Design review of an antibody Fv against an Asp23/Gls24 family protein

The target is an Asp23/Gls24 family envelope stress response protein from Eubacteriales: MDVSAQSKSGRLNISEAVIGRIAQLVVRDVEGVYSMAPSPSRMRDIVLRSQRNRSILTRMNAGVAELDIYVKIKQGYRIKTVAEEIQNYVKEAVQNMTSIAVSKVNVYVQDVCVGKE

The starting Fv, with heavy (HC) and light (LC) chains each numbered sequentially: VH: QVQLVQSGGGVVQPRRSLRLSCAASGFTYDDIQDHWVRQAPGKGLEWVAVIIDLIDEIYYADSVKGRFTVSRDNSKNTLYLQMNSLRAEDTSVYYCARSVYDDYGGDGPGNGMDTWGQGTLVTVSS VL: QPVLTQPPSASGSPGQRVTISCSGSSSIFRYAKVNWYQQLPGTAPKLLIYSSDERPSGVPDRFSGSKSGTSASLAISGLQSEDEAVYYCAAVDFRRNFQRVFGGGTKLTVL

The two are predicted to dock like this:
């Protein structure tokens, strides 16, 4: 966690977290998405099980957001199509809800899973 | 597993207030969305409000915005709906419902409301 | 004026297959997963299908869901008298602050 970091942009940190959580809610509801997936860039933090392997990484530059989204896709769906739907839906939802522009949404498909019982 | 037990309700006059309660029993979930859904006599389901734990936000249907307030007391595991400035068109059976989501485990019922309270009738009449 | 449109009624004879449609009028329905609820007379709704085509534990496999583009369907095969109920489709509209939307409901009669 951002500890001591009552960081010099606490409000900014809160905004980034909120953007990521909004995106997560949206991605969960996209047709063809099986689940969220942990980002691989947290490999060195795994040893502590820092509790939260983020599935959505948010970067802010001059008030514009870029998102990296890690997901598992349900079997029987076209991966490229689902990824494009995620990109479109997330970008529009985040912009509508926060008024923050989203310049890029990167989608990383970590696995293809069979449906549930 | 989770049971939602509702209380409150009854007959009230227009422009008065009433508070509904929905007590959850059982256990703690990591990611909860609690809803209020209503159904006017002989009519379909109408979503009223949701409290979304993941983003700490509460959203309302336009028909009740500014008049209804959702809250939850986590120490009592109880959801509330405060209804102010009641109108005849608010007459309905009010349900609470819960969605639970697991990000990494493949999930249970997704965003579906898999647990419902038994319903509480609110009648607004002069 | 529900955002989701369902036929107001449907009927079938025991043993037959019935489908109930659900269509969205907004572009957001194309992306969204659809849930289905069954409401028996005098009872609270019960989740019947989630994520467009998944069944919760305890729901018979004669209930199935599908979605294609802006249209979703609930199919009930081997129709039984206890299936007589009102069926609602539902989705989330993230463009309107996570507003939940129900269809108008389809009353199924078993002949």
């Amino acid at each position: 966690m951002d500890v001591s970091a009552q960081s010099k942009s606490g409000r900014l940190n809160i905004s980034e977290a909120v953007i990521g959580r909004i995106a997560q809610l949206v991605v969960r509801d996209v047709e063809g998405v099986y689940s969220m997936a942990p980002s691989p860039s947290r490999m060195r933090d795994i040893v502590l099980r820092s509790q939260r392997n983020r599935s959505i990484l948010t970067r802010m530059n001059a008030g514009v957001a870029e998102l990296d989204i890690y997901v598992k896709i349900k079997q029987g769906y076209r991966i490229k199509t689902v990824a494009e739907e995620i990109q479109n839906y997330v970008k529009e939802a985040v912009q509508n809800m926060t008024s923050i522009a989203v310049s890029k949404v990167n989608v990383y498909v970590q696995d293809v899973c069979v449906g549930k019982e | 597993q989770v049971q939602l037990v509702q209380s409150g309700g009854g007959v009230v006059q227009p422009r008065r207030s009433l508070r509904l309660s929905c007590a959850a029993s059982g256990f703690t979930y990591d990611d909860i969305q609690d809803h209020w859904v209503r159904q006017a006599p002989g009519k379909g389901l109408e979503w009223v409000a949701v409290i979304i734990d993941l983003i700490d936000e509460i959203y309302y249907a336009d028909s009740v915005k500014g008049r209804f307030t959702v809250s939850r007391d986590n120490s009592k595991n109880t959801l509330y709906l405060q209804m102010n400035s009641l109108r005849a068109e608010d007459t309905s059976v009010y349900y609470c419902a819960r969605s639970v989501y697991d990000d990494y485990g493949g999930d249970g019922p997704g965003n579906g409301m898999d647990t419902w309270g038994q319903g509480t009738l609110v009648t607004v009449s002069s | 004026q529900p955002v989701l449109t369902q036929p107001p009624s449907a009927s079938g004879s025991p043993g037959q297959r019935v489908t109930i449609s659900c269509s969205g009028s907004s572009s957001i329905f194309r992306y969204a997963k659809v849930n289905w609820y069954q409401q028996l007379p005098g009872t609270a709704p019960k989740l019947l299908i989630y994520s467009s085509d998944e069944r919760p534990s305890g729901v018979p496999d004669r209930f199935s869901g599908s979605k294609s583009g802006t249209s979703a369907s609930l199919a009930i095969s081997g129709l039984q008298s206890e299936d007589e109920a009102v069926y609602y489709c539902a989705a989330v509209d993230f463009r309107r602050n996570f507003q939940r939307v129900f269809g108008g409901g389809t009353k199924l009669t078993v002949l």

All structures and outcomes here are computed predictions, and none has been confirmed by experiment.

The first variant changes HC I to N at position 52 and HC L to N at position 54. Both original residues rest against target L25, and HC L54 also meets target R21 and Q24. Applied to the starting design, the pair is predicted to strongly disfavor binding and is dropped. No reliable pose emerges, plausibly because polar amides cover a hydrophobic helix face poorly.

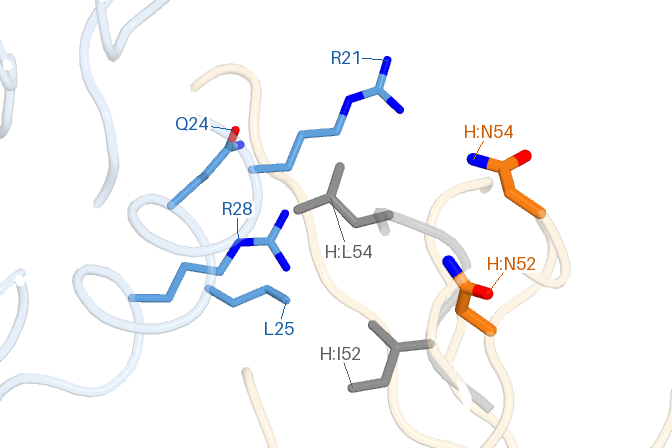
HC I to N at position 52 and L to N at position 54, overlaid on the earlier pose, with old side chains gray, new ones orange and target R21, Q24 and L25 blue. Dashes in these pictures mark polar contacts in a single prediction; only those that persist from model to model count as bonds in the text.

HC Y to E at position 104 replaces a ring lying against target M36, A37 and P38. The prediction is that this strengthens binding, making it the best design so far. The glutamate finds no steady partner, and several other contacts disappear, so the contacts do not explain the gain.

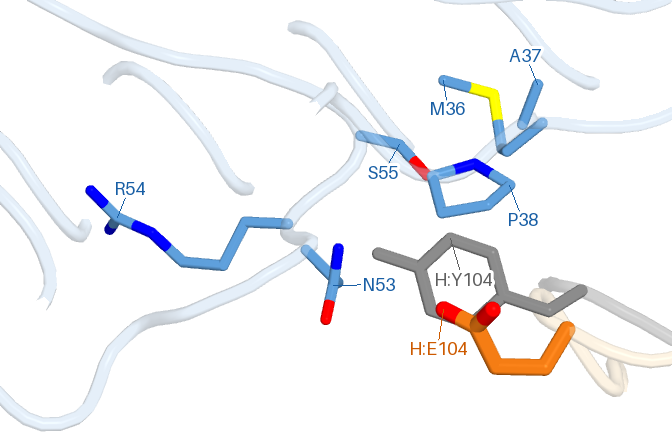
HC Y to E at position 104, with target M36, A37 and P38.

Next come HC E to D at position 57, which has no lasting target contact, and LC F to Y at position 98, which touches target L25, V26 and M97. The takeaway is that predicted binding holds steady, and neither is kept. The tyrosine retains target L25 and hydrogen-bonds to target D29, perhaps offsetting the lost hydrophobic packing.

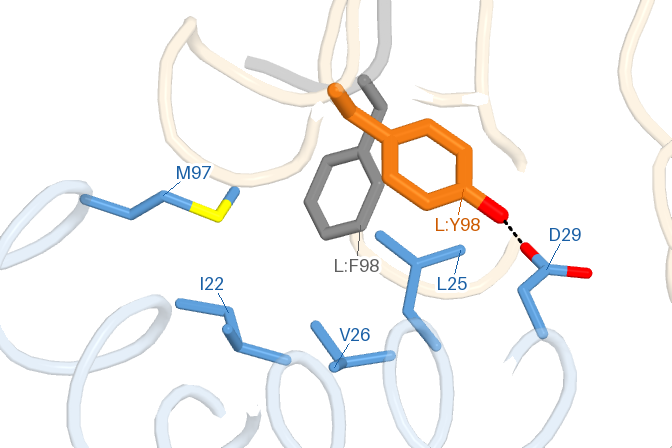
LC F to Y at position 98, with target L25, V26, D29 and M97.

LC K to R at position 33 is paired with LC E to W at position 54. The lysine hydrogen-bonds to the target backbone at R28, D29 and V33, while the glutamate forms a salt bridge with target K74 and bonds to the backbone of target K116. Per the model, the pair probably impairs recognition severely and is discarded. Arginine keeps the backbone bonds, but tryptophan offers only packing, so the lost polar pairing is a plausible, unisolated cause.

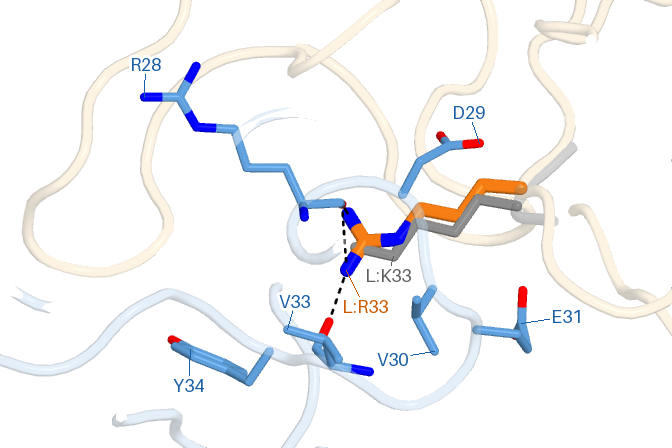
LC K to R at position 33, with target R28, D29 and V33.

LC F to D at position 94 replaces a ring touching target Y89. Applied to the best design so far, it is predicted to be binding-neutral and is not adopted. The aspartate sits against target V26 and D29, despite the latter's like charge. New packing between LC R95 and target Y89 may compensate.

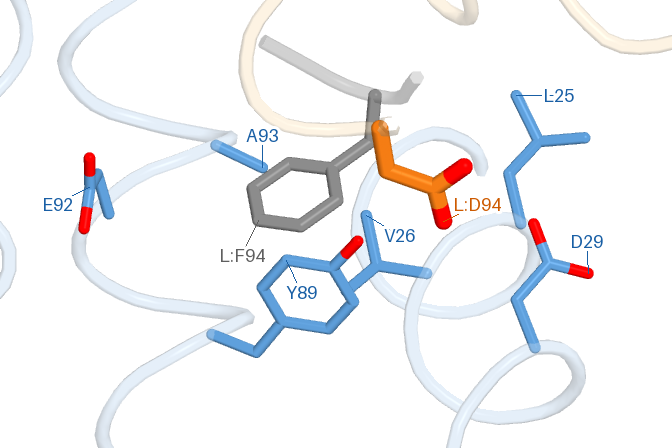
LC F to D at position 94, with target V26, D29 and Y89.

Three replacements follow together: HC I to V at position 55, LC S to L at position 51 and LC F to I at position 94. On the target, the first site touches R21, I22 and L25, the second K74 and the third Y89. The expectation is much weaker binding, and all are dropped. The pose shifts, separating HC I52 from target L25 and breaking the salt bridge from HC D31 to target R28. That rearrangement may account for the loss.

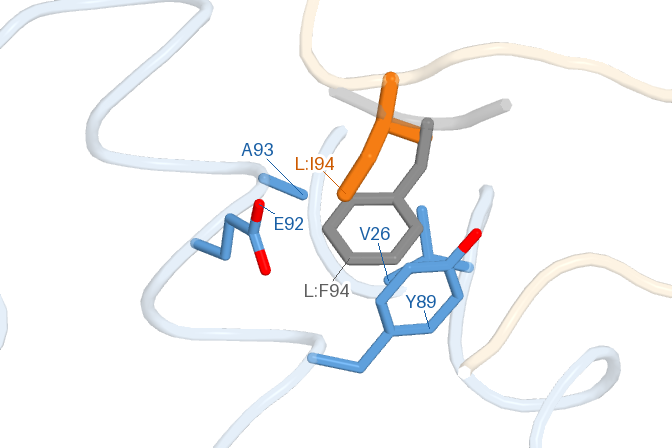
LC F to I at position 94, with target Y89, E92 and A93.

HC E to F at position 104 accompanies HC D to N at position 107. The glutamate has no steady partner, and the aspartate only grazes target Y34 and K116. In short, computed binding holds steady, so HC E104 stays. Phenylalanine lies against target A37 and P38, while asparagine remains peripheral. Since a ring does about as well here, negative charge seems an incomplete explanation for the earlier gain.

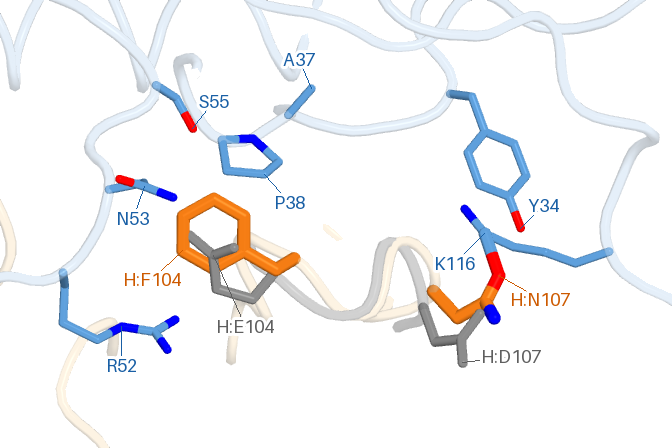
HC E to F at position 104 and D to N at position 107, with target Y34, A37, P38 and K116.

Another variant combines HC E to D at position 104, still without a partner, and HC N to D at position 111, which hydrogen-bonds to target D29. According to the model, recognition probably suffers greatly, and the pair is rejected. HC D104 makes no stable contact, whereas HC D111 puts a negative charge beside target D29. Trading a hydrogen bond for repulsion is the likelier cause.

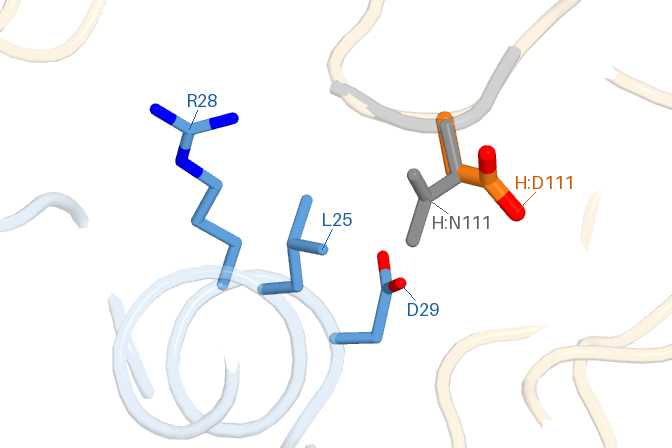
HC N to D at position 111, with target R28 and D29.

LC Y to N at position 31 alters a residue that touches target E85 and Y89 and bonds backbone to backbone with target E31. On the best design so far, it is modelled as binding-neutral and is not retained. Asparagine preserves these contacts, suggesting the ring is dispensable.

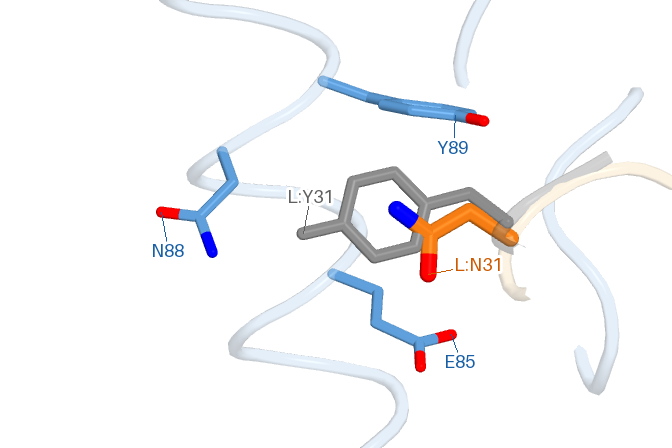
LC Y to N at position 31, with target E85 and Y89.

LC I to N at position 28 comes with LC F to L at position 98. The isoleucine brushes target Y89, and the phenylalanine meets target L25, V26 and M97. The forecast is stronger binding, and both are carried forward. Asparagine stays marginal and leucine keeps target L25 and M97, while HC Y59 regains target M97 and LC F94 reaches target V30. A smaller hydrophobic residue may let its neighbors settle, though neither replacement is tested alone.

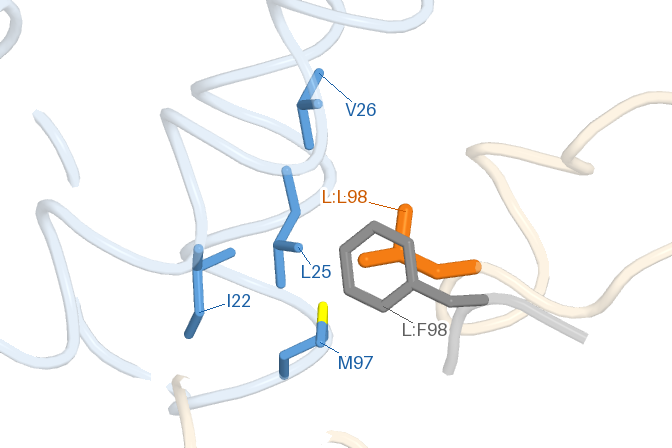
LC F to L at position 98, with target L25, V26 and M97.

The next variant joins HC Y to D at position 101, LC Y to S at position 31 and LC F to D at position 94. On the target, the first ring covers R28, the second E85 and Y89, and the third V26, D29, V30 and Y89. The upshot is that predicted binding deteriorates, and none is kept. HC D101 gains a salt bridge to target R28 and LC S31 a hydrogen bond to target E85, but LC D94 crowds the like-charged target D29. The new polar bonds may not repay losing all three rings.

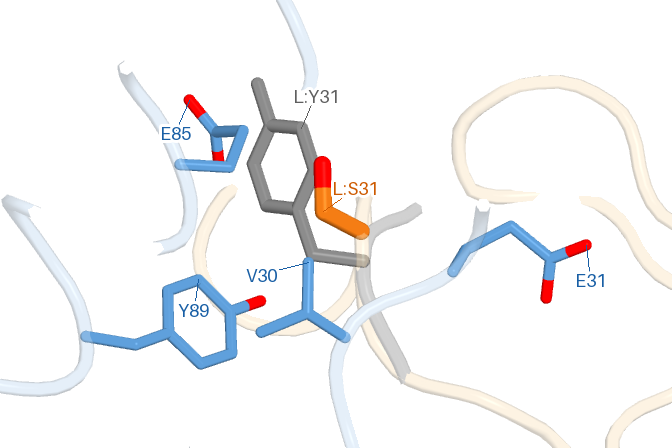
LC Y to S at position 31, with target E31, E85 and Y89.

HC G to L at position 110 is tried with LC A to S at position 32 and LC S to N at position 52. The glycine skims target R28, the alanine skims target D29 and E31, and the serine hydrogen-bonds to target E31. Per the model, the set probably impairs recognition sharply, so it is abandoned. No dependable pose results, leaving crowding at these small residues as a conjecture.

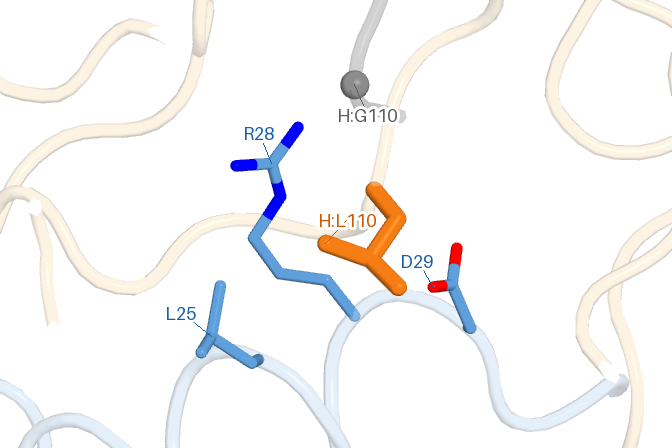
HC G to L at position 110, overlaid on the earlier pose, with target L25, R28 and D29.

LC Y to F at position 31 removes the hydroxyl from the ring beside target E85 and Y89. Applied to the best design so far, it is computed to be binding-neutral, and tyrosine stays. Phenylalanine keeps that packing and the backbone bond to target E31, and adds target T81. As with asparagine, the backbone seems to matter more than the side chain.

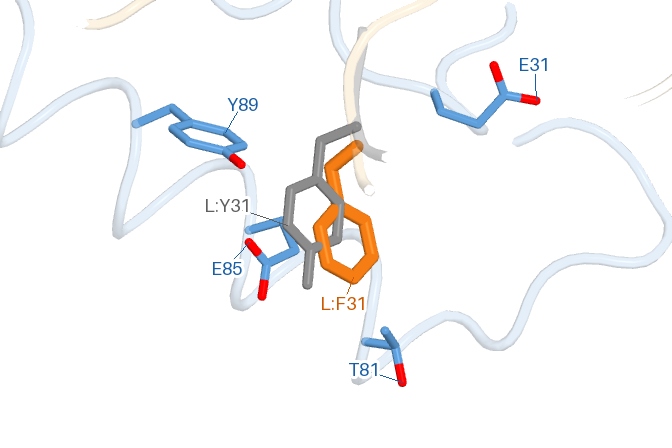
LC Y to F at position 31, with target E31, T81, E85 and Y89.

HC G to Y at position 110 and LC A to F at position 32 enlarge residues that lightly touch the target around R28, D29 and E31. Binding is expected to weaken greatly, and both are set aside. Tyrosine bonds to the target backbone at Q24 and L25, and phenylalanine reaches target Y89, but HC N111 and LC V92 lose target D29. The added bulk probably displaces more valuable contacts.

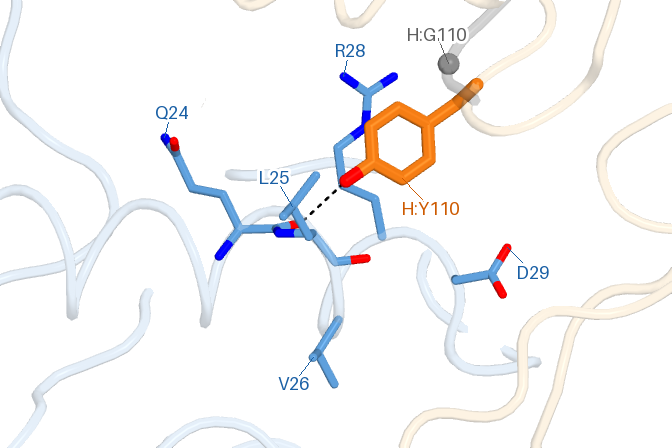
HC G to Y at position 110, with target Q24, L25, R28 and D29.

An HC variant combines Y to F at position 29, G to P at position 108 and D to S at position 114, none of which steadily contacts the target. The takeaway is that predicted binding improves, and all three are kept. Proline just reaches target K116, and LC S51 gains a backbone hydrogen bond with target K74. Proline may stiffen the loop, but the contacts explain little and no single replacement can be credited.

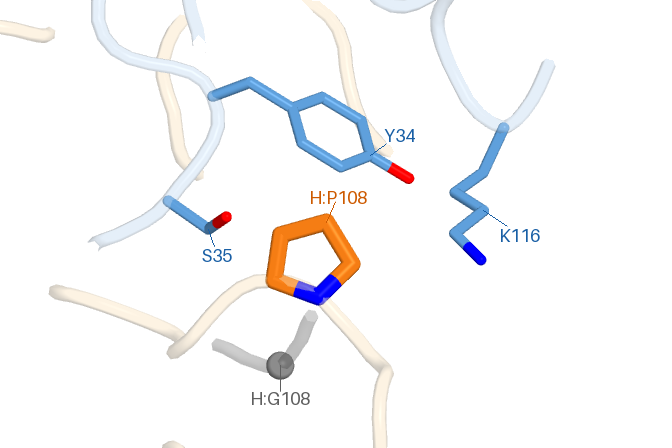
HC G to P at position 108, with the earlier binder overlaid on the new pose beside target Y34, S35 and K116.

This last variant is the best overall and is predicted to bind far better than the start. It carries HC F29, E104, P108 and S114 with LC N28 and L98: VH: QVQLVQSGGGVVQPRRSLRLSCAASGFTFDDIQDHWVRQAPGKGLEWVAVIIDLIDEIYYADSVKGRFTVSRDNSKNTLYLQMNSLRAEDTSVYYCARSVYDDEGGDPPGNGMSTWGQGTLVTVSS VL: QPVLTQPPSASGSPGQRVTISCSGSSSNFRYAKVNWYQQLPGTAPKLLIYSSDERPSGVPDRFSGSKSGTSASLAISGLQSEDEAVYYCAAVDFRRNLQRVFGGGTKLTVL

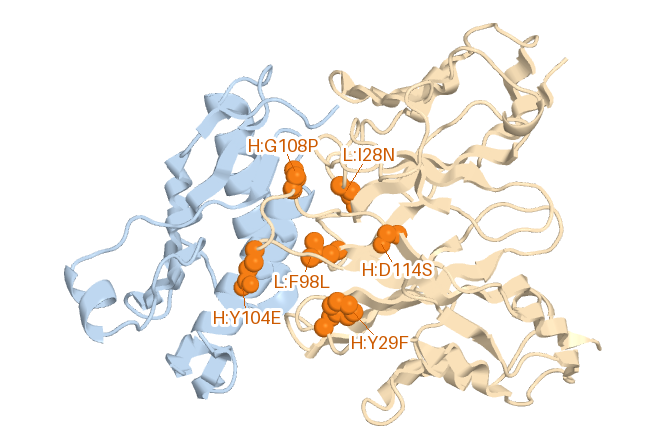
The final complex, with the target pale blue, the binder pale orange and side chains that differ from the start as orange spheres.

The predictions favor hydrophobic cover for target I22, L25 and M97, supplied by HC I52, L54, I55 and Y59 and LC L98. Around it they favor matched polar partners: acidic HC D31 for target R28, with HC Y101 packed alongside, the neutral amide of HC N111 for target D29, and LC K33 for the nearby target backbone. LC S52 bonds to target E31, acidic LC D53 pairs with target K74, and basic LC R95 with target E92. LC positions 31 and 94 tolerate the single replacements tried, and gains can arise away from direct contacts.

The changes to avoid, all inferred from combined replacements, are polar residues at HC 52 and 54, an acid at HC 111, a large aromatic at LC 54, and bulk at HC 110 and LC 32, where small residues appear to preserve the hold on target D29.